Mutations in a nanobody designed against a PRD domain-containing protein

Target, a PRD domain-containing protein from Bacillota: MTHWAYNYQKRRSCYRLSLNYALGEKSDSKDGMKYAKMIGSIVNLVRYTLNMKMDQENIHYSRFITHVKFFVERFYADKLLSDQEKMLFEQIAHLYPQAMDVAFKIKDYIKQVHSIVIPNDELTYLAVHIHRLISYQQLK

Starting nanobody, numbered sequentially along the chain: EVQLVESGGGVVQPGGSLRLSCVASRISIEDHMMAWYRQTPGNQRDWLATILFEDDTVYADSVKGRFTVSRDNAKNTVYLQMNSLRPEDTALYYCRDYPYGYWGQGTLVTVSS

Modelled complex:
């Protein structure tokens, strides 16, 4: 019983993260469709830029998608991060240059498709999570 | 609800040291970007330091070399070691779960003769 309860709780947590993403896809309203489309475009941009295979059953890939979803939710809610932490942004760009380069490609895509320039605080957020994804992939 | 509780503030002389603590509840700090800020009256909060994943750290220029951020995931606690303190370090110090709006209530540090 203890093994089953522990494994159930651990898999339930991972399943809930994946299910939350899937539930976003079940929203076939105009809002739900544009959310899913933008999430997919960003994830594919990251996958292609990094030459990365992303298995949705992998918890680290699912965690990355969850943070892309949170970013997209802020984007459409008009609540993008605007703390203007210039020094933090510069330090992250220095520490994680590859990840920040990918974050700038996302910025360029959003400017091209949506005519919106996302602020540097959002690039900081994206870069940290892109780097976490890169770092975990390299440990395998 | 997420709670962050700062402690360890106090009165010290210039050149002294303090260690601040931030105990988190209802989040696991190992999955979060944890940051320290400070604020003086009439000013915006200033970013000081962030501890990232795999214990990577970044610092504002004004504190680099003097302040060290660290964490103990088993205690769900983030630390700020402050050395070579100066009167301009007098402020209310906050811990934050970046980029979310989860802030602590702050701990006061006074550096004076």
């Amino acid at each position: 019983m203890t093994h089953w309860a522990y494994n159930y709780q651990k898999r339930r947590s991972c399943y809930r993260l994946s299910l939350n993403y899937a539930l976003g896809e079940k929203s076939d309203s105009k809002d739900g469709m544009k959310y899913a489309k933008m999430i997919g475009s960003i994830v594919n941009l990251v996958r292609y830029t990094l030459n990365m295979k992303m298995d949705q059953e992998n918890i680290h890939y699912s965690r990355f998608i969850t943070h892309v979803k949170f970013f997209v939710e802020r984007f459409y809610a008009d609540k993008l991060l605007s703390d203007q932490e210039k020094m933090l942004f510069e330090q992250i760009a220095h520490l994680y240059p590859q990840a920040m380069d990918v974050a700038f490609k996302i910025k360029d895509y959003i400017k091209q498709v949506h005519s919106i320039v996302i602020p540097n605080d959002e690039l900081t957020y994206l870069a940290v999570h892109i780097h976490r994804l890169i770092s975990y992939q390299q440990l395998k | 609800e997420v709670q962050l509780v700062e402690s360890g503030g106090g009165v010290v002389q210039p050149g002294g040291s303090l260690r601040l603590s931030c105990v988190a509840s209802r989040i696991s700090i190992e999955d979060h970007m944890m940051a320290w800020y400070r604020q003086t009256p009439g000013n915006q909060r200033d970013w000081l330091a962030t501890i990232l994943f795999e214990d990577d750290t970044v610092y504002a220029d004004s504190v680099k070399g003097r302040f060290t951020v660290s964490r103990d995931n088993a205690k769900n606690t983030v630390y700020l070691q402050m050395n070579s303190l100066r009167p301009e370090d007098t402020a209310l110090y906050y811990c934050r779960d970046y980029p979310y709006g989860y802030w602590g209530q702050g701990t006061l540090v006074t550096v004076s003769s």

Binding was never measured; all structures and outcomes here were computational predictions.

1. For the D31W variant, binding was expected to be weaker than for the reference (the best design so far, here the starting nanobody). In CDR1, D31 had formed a salt bridge with target R132, whereas tryptophan lay against target I59, H60, R63 and R132. The wider contact apparently did not make up for the lost charge pair, and D31 stayed.

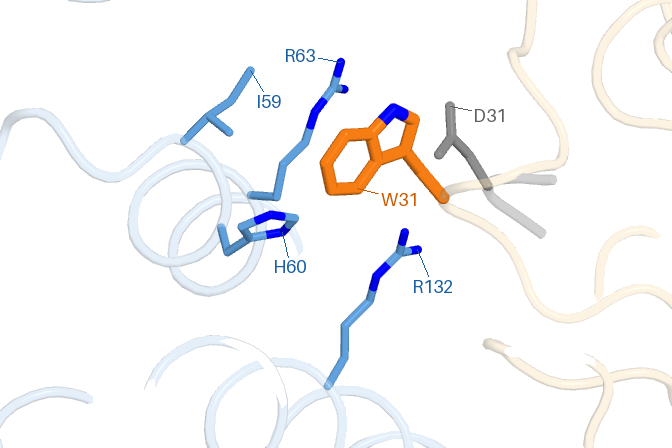
D31W, with the old side chain in gray, the new one in orange and target I59, H60, R63 and R132 in blue. Here and below, any dashes link polar atoms that lie close in one sampled model; the text follows the consensus of the predictions, so the two can differ.

2. With Y100V, predicted affinity was retained from the reference. The CDR3 tyrosine had only grazed target F70, and valine made no lasting contact, so the ring seemed to contribute little in this pose. The mutation was not carried forward.

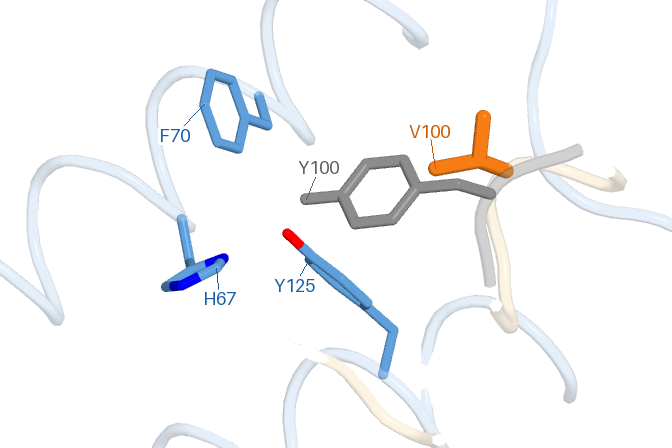
Y100V, shown with target H67, F70 and Y125.

3. Bearing F53L, the binder was predicted to hold the target with about the same strength. Leucine in this CDR2 position met the same helical target residues as phenylalanine: V128, H129 and R132. Other contacts were traded, with binder Y98, for example, leaving target L88 and hydrogen bonding to target D83. An aromatic ring appeared dispensable here, but the reference kept F53.

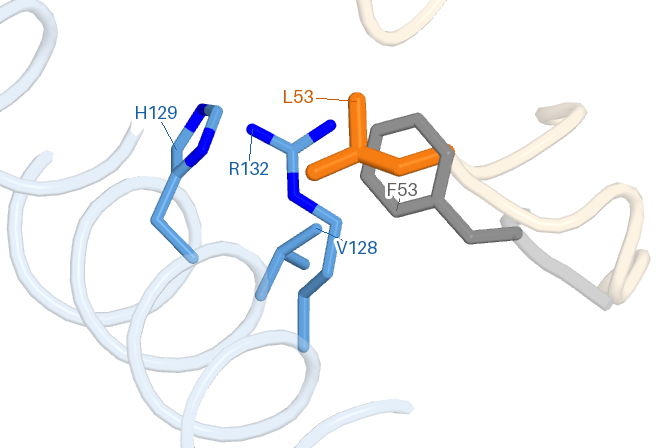
F53L, shown with target V128, H129 and R132.

4. Against the target, the R96K form performed worse than the reference in the prediction. The CDR3 arginine had no stable target partner, while lysine formed a salt bridge with target D83, and binder Y100 settled against target F70. These gains did not explain the result. Arginine, which may have helped support the loop, was kept.

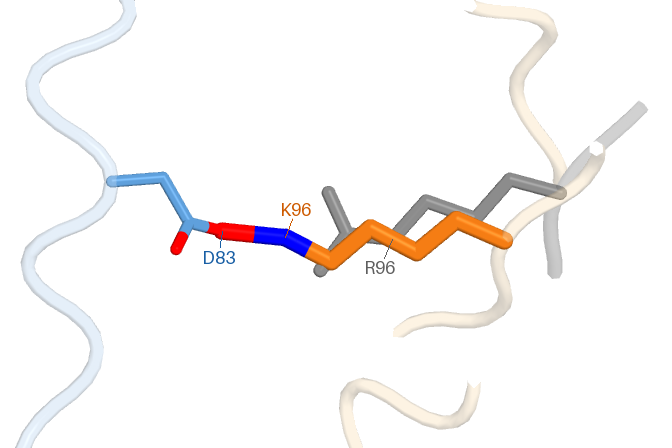
R96K, shown with target D83.

5. L52I was a predicted regression from the reference. In CDR2, L52 had rested on a hydrophobic patch formed by target I92, Y96 and V128. Isoleucine kept the last two but lost I92, and binder D61 parted from target M87. Branching closer to the backbone probably suited this patch less well, and leucine remained.

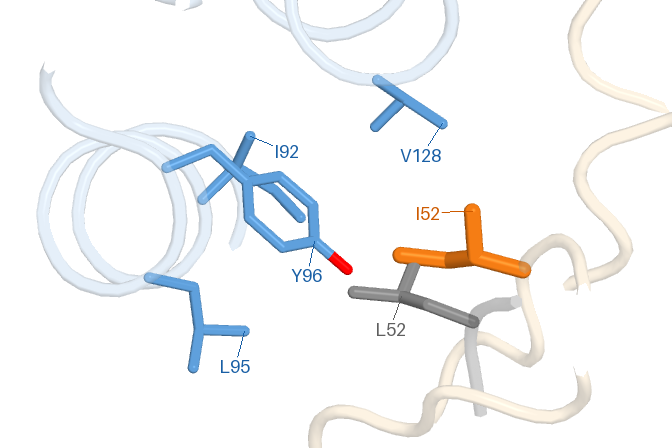
L52I, shown with target I92, L95, Y96 and V128.

6. The binder with Y98F was a far weaker predicted hit than the reference. The CDR3 tyrosine had touched target L88; phenylalanine touched target L81, E85, L88, D121, T124 and Y125, while binder D61 lost target M87. The added contacts gave no clear reason for so large a drop, though the hydroxyl may have suited surroundings that included acidic groups. Y98 was retained.

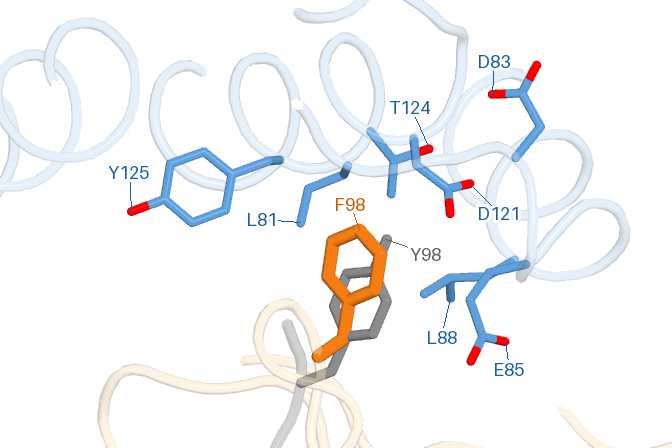
Y98F, shown with target L81, D83, E85, L88, D121, T124 and Y125.

7. For the T50E variant, binding was expected to be far weaker than the reference's. The small CDR2 threonine had just brushed target L88, and glutamate pressed against it. Placing a carboxylate on a hydrophobic side chain, with no compensating charge, probably carried a heavy desolvation cost. The mutation was dropped.

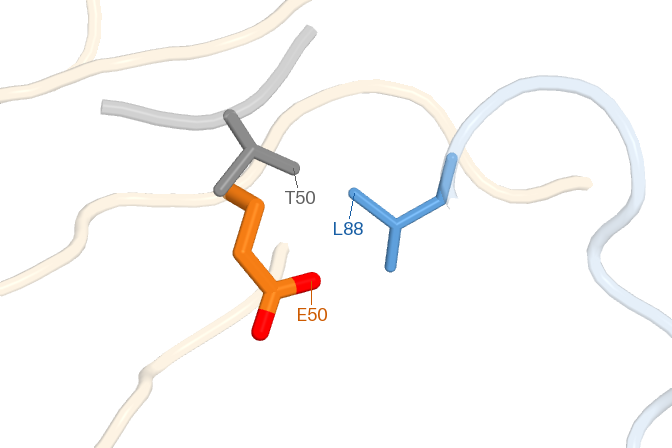
T50E, shown with target L88.

8. M33Y left predicted affinity at about the reference level. In CDR1, tyrosine kept the methionine's contact with target V128 and added target Y125. Among other changes, the backbone of binder D31 gained a hydrogen bond to target H67, while binder Y98 lost target L88. The site seemed to have room for a ring without rewarding it, and M33 stayed.

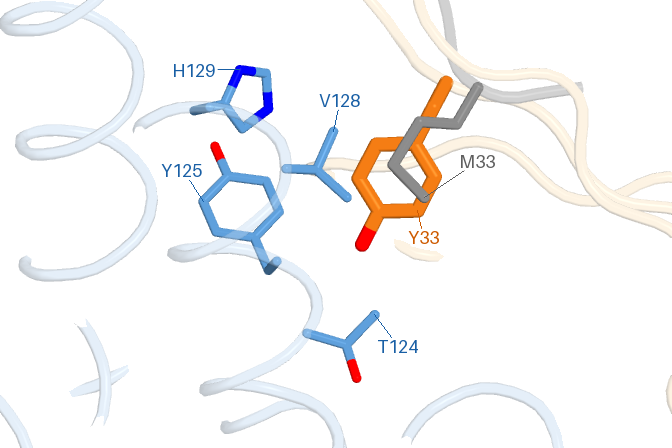
M33Y, shown with target T124, Y125, V128 and H129.

9. Bearing V58F, the binder was predicted to bind less strongly. The CDR2 valine had sat against target Q91 and I92, and phenylalanine extended along that helix to L88 and L95. Several contacts formed elsewhere, but binder L52 lost target I92, a contact also missing in L52I. The ring may have crowded its neighbor, and it was not adopted.

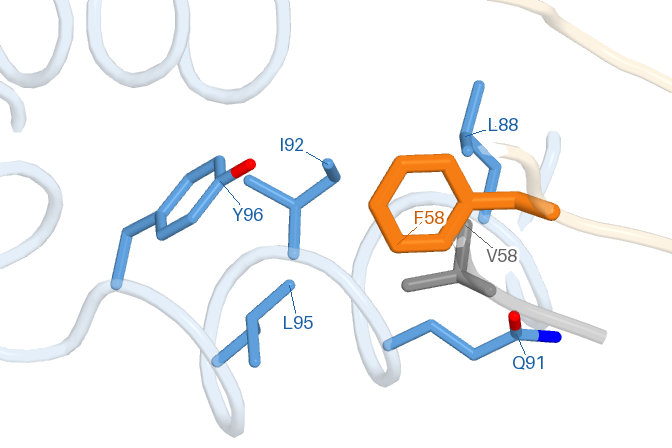
V58F, shown with target L88, Q91, I92, L95 and Y96.

10. The E30K form was computed to perform worse than the reference. Both side chains at this CDR1 position only skimmed target R132, so direct contacts did not account for the difference. Reversing the charge near an arginine could have turned a longer-range attraction into repulsion. E30 was kept.

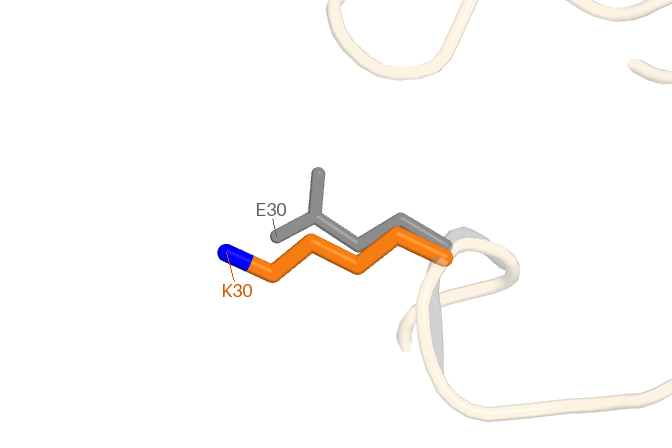
E30K, with no target residue close enough to be drawn.

11. G101D was a predicted improvement on the reference. Neither glycine nor aspartate at this CDR3 position made a persistent contact with the target, leaving the gain unexplained at the interface. One possibility was that replacing a flexible glycine steadied the loop. This variant became the reference.

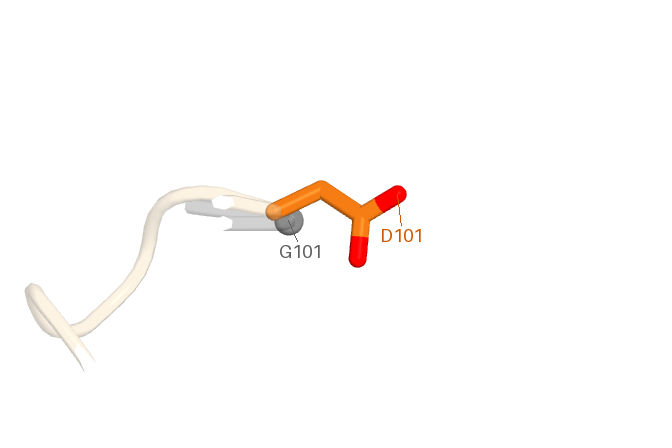
G101D, with no target residue close enough to be drawn.

12. The binder with D56V was a weaker predicted hit than the new reference. In CDR2, D56 had both leaned on target Y96 and hydrogen bonded to it. Valine, whose side chain cannot make that bond, scarcely reached target L95 and Y96. Binder W47 and V58 also lost target Q91 and I92, respectively, and binder R96 moved its salt bridge from target D83 to E85. Losing the hold on target Y96 was a likely cause, and D56 remained.

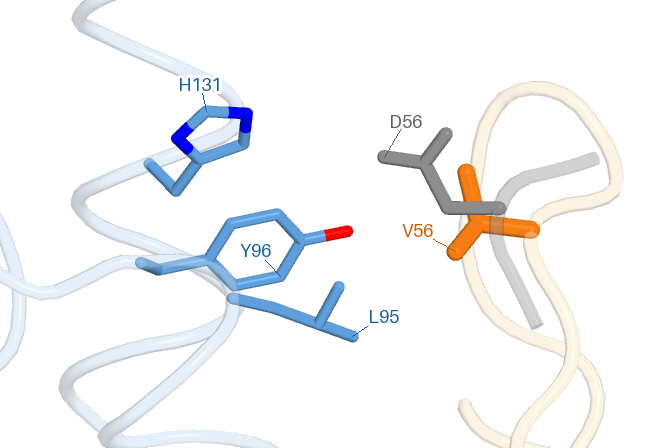
D56V, shown with target L95, Y96 and H131.

13. For the D56M variant, binding was expected to be far weaker than the reference's. Methionine gave up the aspartate's hydrogen bond and made only glancing contact with target Y96. The pose shifted, and binder W47 and V58 again lost target Q91 and I92. A longer, flexible nonpolar chain appeared to be a poor substitute for the short polar one, and the reference stood.

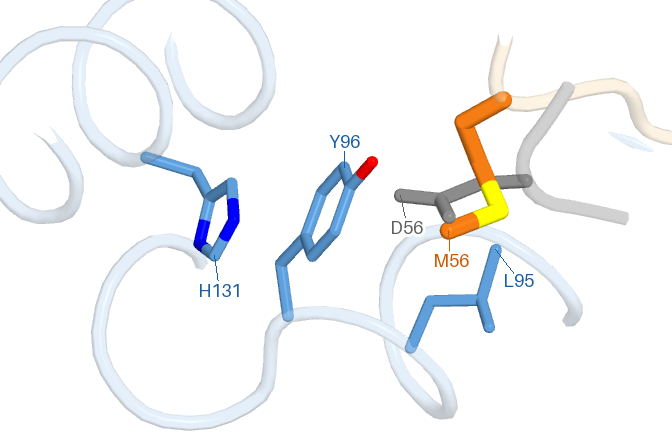
D56M, shown with target L95, Y96 and H131.

14. With D56W, predicted affinity diminished versus the reference. Tryptophan kept a hydrogen bond to target Y96 and spread over target I92, Y96 and V128, the patch used by binder L52. The pose shifted, with that leucine leaving target I92 and Y96 for H129 and R132. The hydrogen bond alone thus seemed insufficient, and the aspartate's size or charge probably mattered too. D56 stayed.

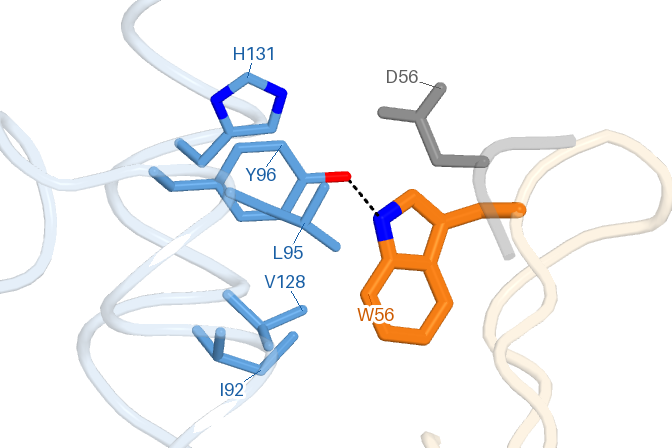
D56W, shown with target I92, L95, Y96, V128 and H131.

15. Bearing F53P, the binder was predicted to bind more strongly. Proline kept the phenylalanine's contacts with target V128 and R132 but not H129, and the pose shifted. Binder D31 gained backbone and side-chain hydrogen bonds to target H67. In the binder's framework, Y37 released target E85, while W47 picked it up and lost target Q91. Since leucine had been neutral here, albeit before G101D, proline's compactness or its constraint on the CDR2 backbone may have favored the new fit. This variant, which also carried G101D, became the reference.

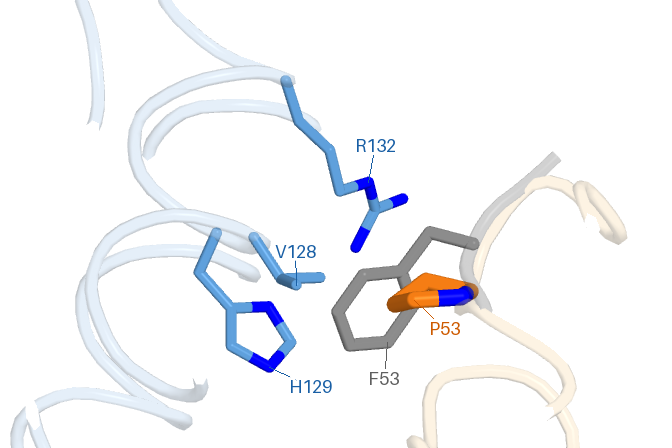
F53P, with the old binder laid onto the new pose, shown with target V128, H129 and R132.

16. The P99S form performed on a par with the reference in the prediction. In CDR3, P99 had nestled against target F70 and Y125, with a backbone hydrogen bond to target R74. Serine kept the F70 and R74 contacts and hydrogen bonded to Y125, while binder H32 and Y98 gained contacts. These apparently offset the lost packing without surpassing it, and P99 was kept.

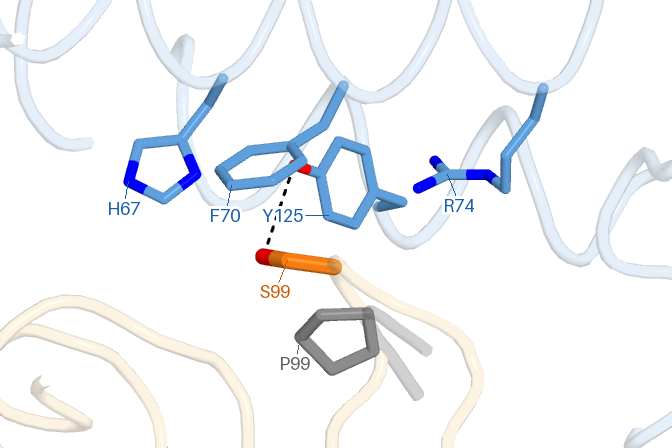
P99S, shown with target H67, F70, R74 and Y125.

17. P99D was a predicted regression from the reference. Aspartate preserved the proline's contacts and added hydrogen bonds to target H67 and H129. Despite other gains, binder D31 lost its side-chain bond to target H67, and binder Y98 lost target Y125. The new carboxylate may have competed with binder D31 or been costly to bury, and it was not carried forward.

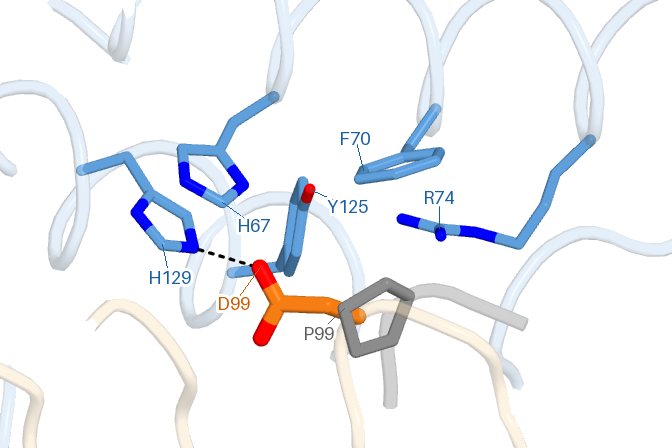
P99D, shown with target H67, F70, R74, Y125 and H129.

The best design combined F53P and G101D. It was predicted to be far better than the starting nanobody, and its interface was modelled with confidence.

Final nanobody: EVQLVESGGGVVQPGGSLRLSCVASRISIEDHMMAWYRQTPGNQRDWLATILPEDDTVYADSVKGRFTVSRDNAKNTVYLQMNSLRPEDTALYYCRDYPYDYWGQGTLVTVSS

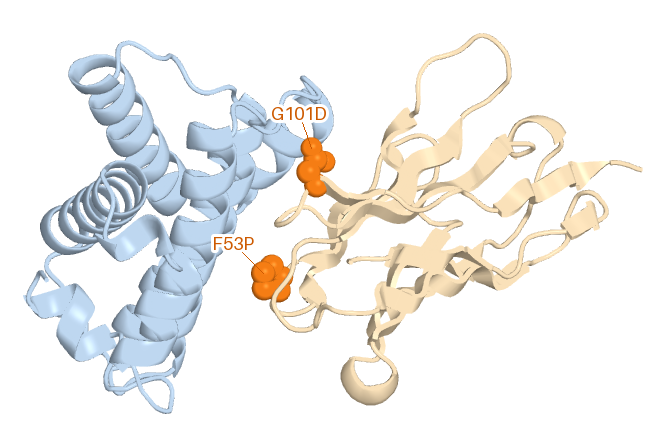
The whole final complex, with the target in pale blue, the binder in pale orange and the side chains introduced by F53P and G101D as orange spheres.

The predictions favored modestly sized hydrophobic side chains against the target's helices: binder L52 on target I92, Y96 and V128, binder P53 on target V128 and R132, and binder V58 beside target Q91. Binder W47, never varied, covered target E85, M87 and L88. Short acidic side chains were preferred at binder D31, paired with target R132 and H67, and at binder D56, bonded to target Y96.

In CDR3, the predictions favored arginine over lysine at 96, tyrosine over phenylalanine at 98 and aspartate over glycine at 101; in the final pose these met target D83, Y125 and L81, respectively. Binder position 99 accepted proline or serine against target F70 and R74, and positions 33 and 100 each tolerated a replacement in the starting design.

The changes to avoid most, by these predictions, were removing the hydroxyl of binder Y98, setting glutamate against target L88 from binder position 50, and putting methionine at binder position 56. Also disfavored in the binder were valine or tryptophan at 56, large aromatics at 31 or 58, isoleucine at 52, lysine at 30 and aspartate at 99. Additional contacts alone were a poor guide, since several variants gained them and still had weaker predicted binding.